Interviewer: A tryptophan sits almost at the end of our target, the bacterial DNA sulfur modification protein DndE, and forms part of the binding site.

The target sequence is: MKIPLETIRIGQQGKEQLLKLRRSTGIEHWNVLCRWAFCASIKEKTAPPPFQQKVDGGVEMTWKVFAGDQSEVYAALSWLRSQQDGFPNTVEGAANCFRAHLHRGLRFLASGKKKKSISELVVEWL

The starting 64-residue minibinder is: MSEEEEMKELIDQIKSLAKNKGSAKKAVEKFKKKFLEAVKKGKKFSEDYIYYAAFVLMIYDLKK

Predicted structure:
């Protein structure tokens, strides 16, 4: 699958959510937190609202930094989920799906107050 | 056994290993390979397989 976007941009609100998550979880790396957020949103079966916010003043990373060794799997998830959620079957549709899930996932996780490792949280998601 | 059934059995194995704090590394890699091969062939998945692939990615992040 073609990667949906080269550069992932997160605005000021998303950065605040990431800072809260770093504090509550002890996970320091933005890409790990973003991967976790994306997967949290994919677990939710409802389609996310479209992401329409400005992305100035926040965090930026490449797709390669975000996905690490799993670039193909994240790209496949973005494309497959975009068709379930009703996005156009285009690179831009997959990119918009990815953005919507990333930002919904950040909102989901930032509402939590528990201090747990990523491994403990993954087991609970089963 | 169908490809979907094999992938589901790998998910069940990964869940069991994760609950018992056993290593799921081999099952995770096997699931990933099968998932990507099926996607490359244009296979349509039931809804649950997108959810399962996300779960596998989260388990993968347990590795350093």
């Amino acid at each position: 699958m073609k990667i949906p976007l080269e550069t992932i941009r997160i605005g000021q609100q998303g950065k605040e959510q990431l800072l809260k998550l770093r504090r509550s979880t002890g996970i320091e790396h933005w890409n790990v937190l973003c991967r976790w957020a994306f997967c949290a949103s994919i677990k939710e079966k409802t389609a996310p609202p479209p992401f329409q916010q400005k992305v100035d003043g926040g965090v930026e990373m490449t797709w390669k930094v975000f996905a690490g060794d799993q670039s193909e799997v994240y790209a496949a998830l973005s494309w497959l989920r975009s068709q379930q959620d009703g996005f156009p079957n285009t690179v831009e549709g997959a990119a918009n799906c990815f953005r919507a899930h990333l930002h919904r996932g950040l909102r989901f996780l930032a509402s939590g107050k528990k201090k747990k490792s990523i491994s403990e949280l993954v087991v609970e998601w089963l | 056994m169908s490809e979907e059934e094999e992938m589901k059995e790998l998910i069940d194995q990964i869940k069991s290993l994760a609950k018992n704090k056993g290593s799921a590394k081999k099952a995770v890699e096997k699931f990933k390979k099968k998932f990507l091969e099926a996607v490359k062939k244009g296979k349509k998945f039931s809804e649950d397989y997108i959810y399962y692939a996300a779960f596998v990615l989260m388990i993968y992040d347990l590795k350093k």

How does the binder meet that tryptophan?

Designer: Its third helix rests against the target's Trp125 and neighboring helices, with the second helix alongside. All structures and binding effects here come from prediction, not laboratory measurement. Each trial edits the best binder so far, the reference.

Interviewer: Binder Lys32 hydrogen-bonds to target Gln70, Leu36 touches Glu72 and Val73, Ala53 meets Leu77, and Tyr60 hydrogen-bonds to Asp69. Do K32S, L36F, A53E and Y60Q together make it stick better?

Designer: No, predicted binding is much worse, with no reliable pose. Glutamate beside the target's Leu77 may be costly, but the four edits cannot be separated.

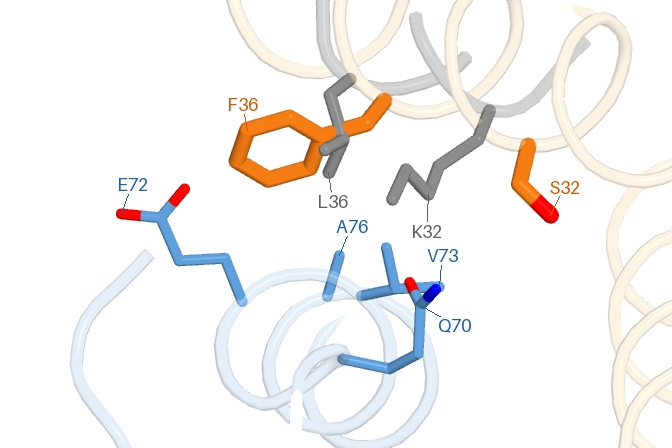
L36F and K32S near target Gln70, Glu72 and Val73, with old side chains gray, new ones orange and target residues blue. In every panel, a dashed line is a polar contact in that particular model; a bond that most other predictions lack is treated as absent in the text.

Interviewer: Which way does L36R alone move binding, given that leucine's contacts with target Glu72 and Val73?

Designer: Sharply downward in the prediction, leaving the binder's placement uncertain. Although Glu72 offers an opposite charge, covering Val73 probably calls for a compact nonpolar side chain.

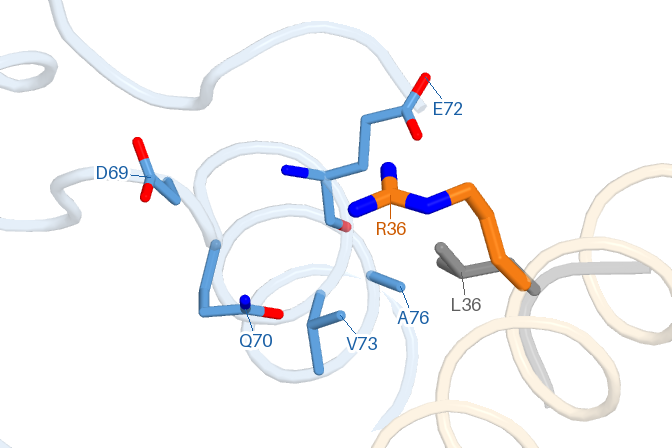
L36R laid onto the earlier pose, near target Glu72 and Val73.

Interviewer: Binder Phe35 covers target Val73, Ala76 and Leu80, while Ile50 touches Leu77, Leu80 and Gln84. F35K with I50L: good idea or bad?

Designer: Bad; predicted binding drops steeply and no dependable pose emerges. I suspect the lysine on a greasy patch, though leucine's different branching could contribute.

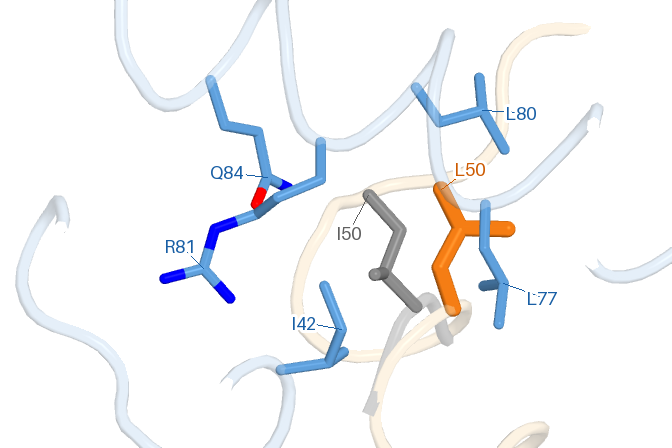
I50L laid onto the earlier pose, near target Leu77, Leu80 and Gln84.

Interviewer: Does I50Y alone, at that same contact with the target's leucines, weaken or strengthen the grip?

Designer: It greatly weakens the modelled grip, and the pose becomes unreliable. The space probably suits isoleucine's shape better than a long aromatic ring.

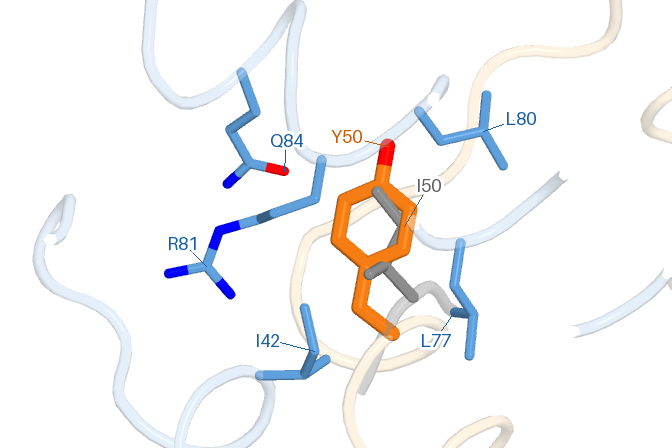
I50Y near target Leu77, Leu80, Arg81 and Gln84.

Interviewer: Binder Ala53 touches target Leu77, and Tyr60 contacts Asp69 and Gln70. What is predicted for A53T with Y60R?

Designer: Much weaker binding. Thr53 still touches Leu77 and Arg60 forms a salt bridge with Asp69, but binder Leu57 loses target Cys39. An exposed charge pair may not compensate for disturbed packing.

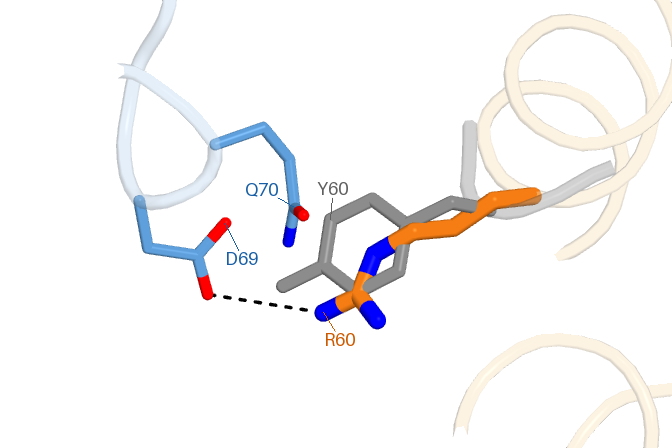
Y60R near target Asp69 and Gln70.

Interviewer: Lys44, in a binder loop, has no steady target contact. Should we expect improvement from K44I?

Designer: Yes, improvement is expected, and this becomes the reference. Ile44 makes no steady contact either, and binder Ile50 loses target Gln84, so the contacts don't explain the gain.

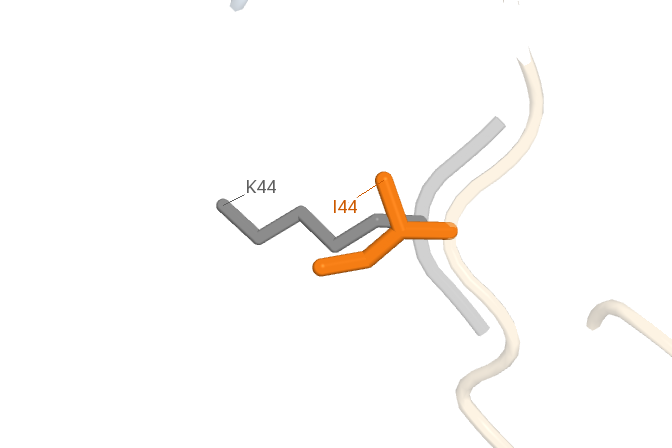
K44I, with no target residue close enough to draw.

Interviewer: Binder Lys19 grazes target Val123, Ala53 meets Leu77, Leu57 sits among Cys39, Gln70, Val73 and Tyr74, and Leu62 touches Ile118 and Val122. Do K19T, A53F, L57E and L62E help it stick?

Designer: No, predicted binding is far worse, without a trustworthy pose. Two charges on largely nonpolar surfaces and a ring replacing a methyl group are all plausible causes.

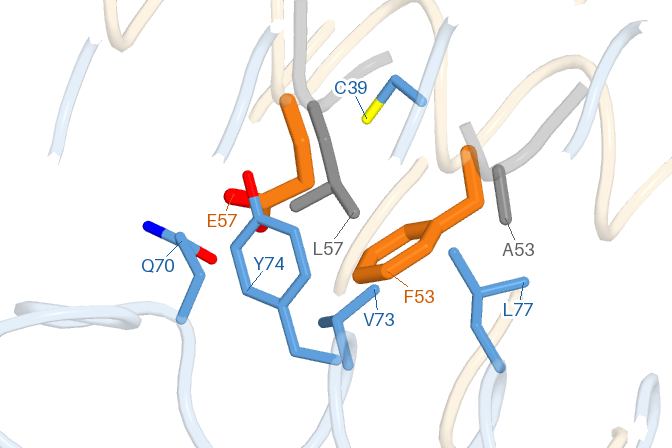
L57E and A53F laid onto the earlier pose, near target Cys39, Val73, Tyr74 and Leu77.

Interviewer: Binder Lys19 only brushes target Val123, and Tyr52 rests on Leu126. Where do K19W and Y52M take binding?

Designer: Far downward, by prediction. Trp19 packs against Val123, but Met52 has no steady target contact. Losing the tyrosine's packing may outweigh the addition, or tryptophan may itself fit poorly.

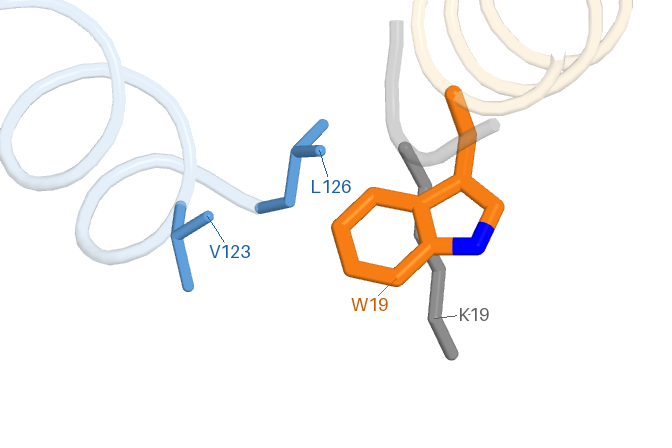
K19W near target Val123 and Leu126.

Interviewer: Binder Ile50 touches target Leu77 and Leu80; Ala54 nestles against Cys39, Ile42 and Trp125. Is I50Y with A54P a good idea?

Designer: No, computed binding falls heavily and no convincing pose remains. I50Y already does that alone, so proline's share is unknown, though it commonly disrupts helices.

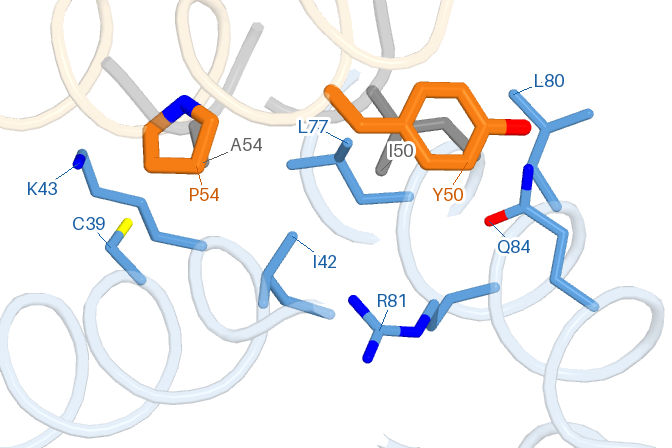
I50Y and A54P near target Cys39, Ile42, Leu77 and Leu80.

Interviewer: Binder Lys19 skims target Val123, and Lys32 hydrogen-bonds to Gln70. Do K19Q and K32F tighten or loosen the grip?

Designer: They tighten the predicted grip, giving a new reference. Gln19 reaches target Leu126, while Phe32 covers Gln70 and Val73. Binder Ile50 also gains Arg81, though Ala53 loses Leu77. Nonpolar packing may be worth more than the lysine's hydrogen bond, but either edit could be responsible.

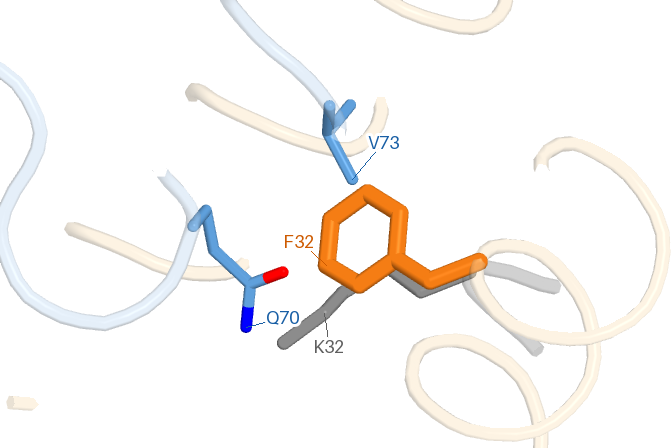
K32F near target Gln70 and Val73.

Interviewer: Binder Tyr49 has no steady target contact. Tyr51 touches target Ile42 and Lys45 and hydrogen-bonds to Gln84, Ala53 grazes Leu77, and Met58 contacts Trp36, Cys39, Val122 and Trp125. What is predicted for Y49V, Y51D, A53V and M58V?

Designer: Stronger binding, and all four enter the reference. Val49 stays off the target, Asp51 hydrogen-bonds to Trp125, Val53 packs against Leu77, and Val58 meets Cys39, Ile118 and Trp125. Binder Leu62 trades Ile118 for Trp36. Compact side chains may seat the helix better, though no edit earns individual credit.

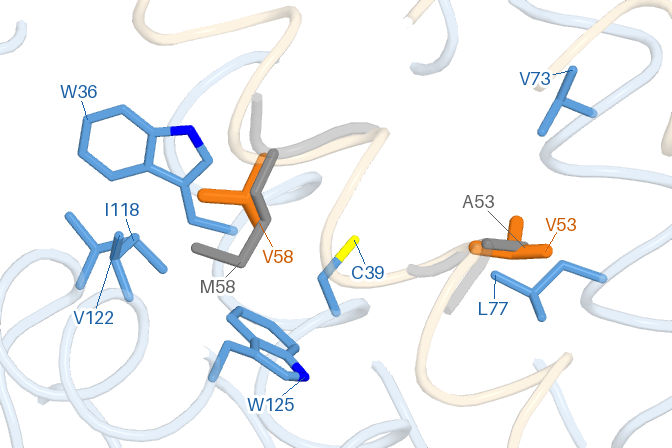
M58V and A53V near target Cys39, Leu77, Ile118 and Trp125.

Interviewer: Binder Phe45 touches target Leu80, Asp48 brushes Lys45, Ala54 meets Cys39, Ile42 and Trp125, and Leu57 lies between Cys39, Gln70, Val73 and Tyr74. Should F45Y, D48I, A54G and L57N bring improvement?

Designer: No, expect a steep decline, with the pose in doubt. Glycine and asparagine probably strip away central nonpolar packing, and both tend to destabilize helices.

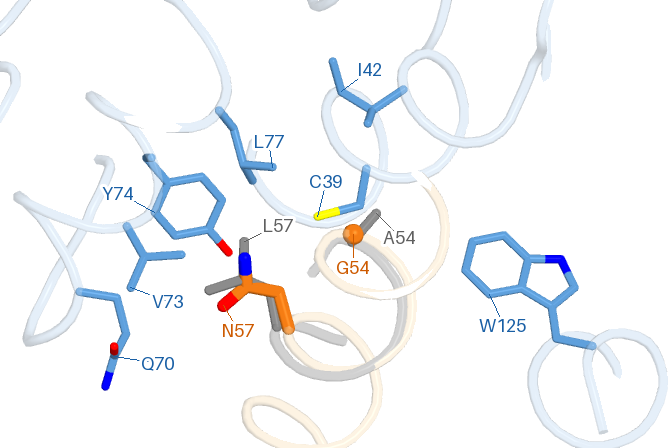
L57N and A54G near target Cys39, Ile42, Tyr74 and Trp125.

Interviewer: Binder Ala18, on the first helix, has no steady target contact. Does A18I make it stick better?

Designer: Yes, predicted binding improves, and the reference takes this edit. Ile18 reaches the target's terminal Leu126, and binder Ile50 regains Gln84. The longer side chain likely extends the hydrophobic interface.

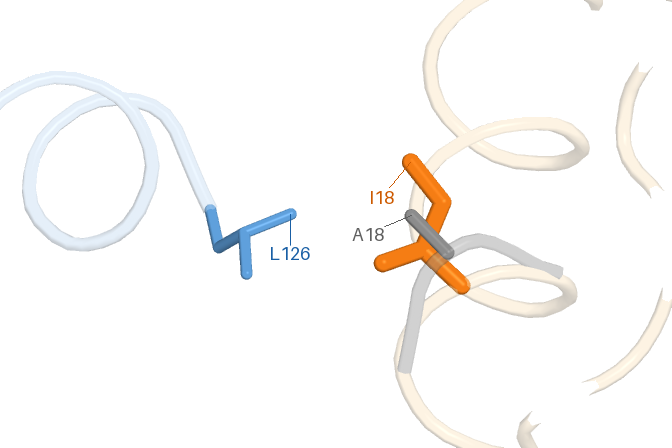
A18I beside target Leu126.

Interviewer: The binder's terminal Lys64 just brushes target Asp69. Does K64I move binding at all?

Designer: It stays about level in the prediction, so the reference stands. Ile64 has no steady target contact, and some packing shifts elsewhere. This end probably contributes little.

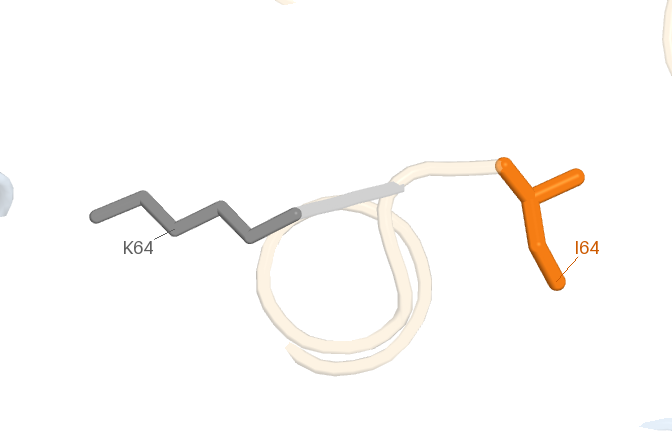
K64I, with the old binder laid onto the new pose and no target residue close enough to draw.

Interviewer: Binder Glu47 rests against target Gln84. E47S: good or bad?

Designer: Neither; predicted binding holds steady, and Glu47 stays. Serine scarcely reaches Gln84, suggesting this edge contact is dispensable.

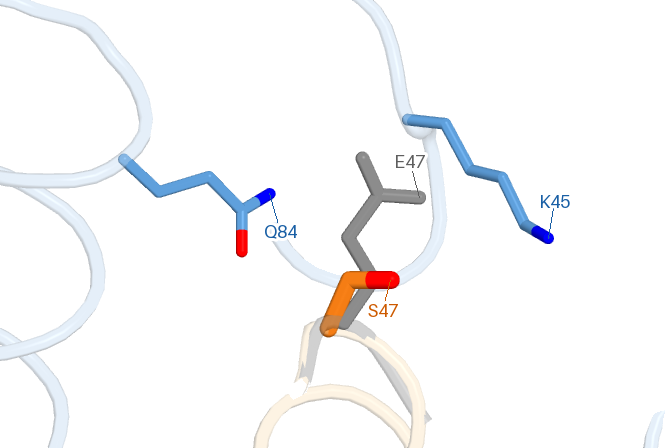
E47S near target Lys45 and Gln84.

Interviewer: Binder Phe32 covers target Gln70 and Val73, while Leu57 touches those plus Cys39 and Tyr74. Do F32H and L57M weaken or strengthen the grip?

Designer: They weaken it greatly in the prediction. His32 hydrogen-bonds to Gln70 and still touches Val73, but Met57 misses Cys39, and binder Asp61 loses its hydrogen bond to target Trp36. Poorer central packing may be responsible, though histidine's polarity could matter too.

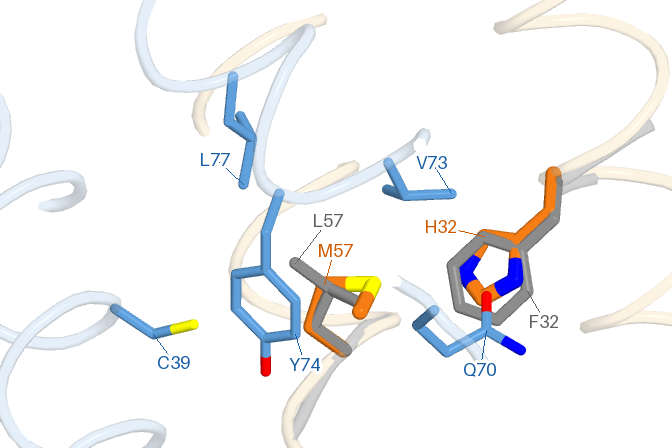
L57M and F32H near target Cys39, Gln70, Val73 and Tyr74.

Interviewer: Which design comes out best?

Designer: The one carrying A18I, K19Q, K32F, K44I, Y49V, Y51D, A53V and M58V. It is predicted to bind far better than the start, with a confidently modelled interface.

Its sequence is: MSEEEEMKELIDQIKSLIQNKGSAKKAVEKFFKKFLEAVKKGKIFSEDVIDYVAFVLVIYDLKK

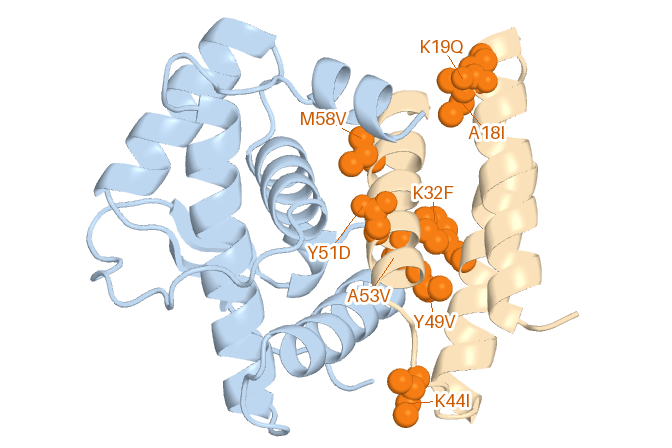
The final complex, with the target pale blue, the binder pale orange and side chains that differ from the start as orange spheres.

Interviewer: What does this target want from a binder?

Designer: The predictions favor closely fitted nonpolar side chains. On the binder's third helix, that means Ile50 against target Leu77 and Leu80, small Ala54 and Val58 against Cys39 and Trp125, Val53 against Leu77, and Leu57 between Cys39 and Tyr74. Binder Phe32, Phe35 and Leu36 cover target Val73, while Ile18 reaches Leu126.

Polar partners border this patch: binder Asp51 with target Trp125, Tyr60 with Asp69, and Asp61 with Arg35 and Trp36. Binder positions 47 and 64 appear tolerant.

The predictions disfavor arginine at binder position 36 and tyrosine at 50. Less directly, from combined edits, they argue against charges in the nonpolar center, proline or glycine at 54, replacing Leu57, and trading packing for a new salt bridge or hydrogen bond.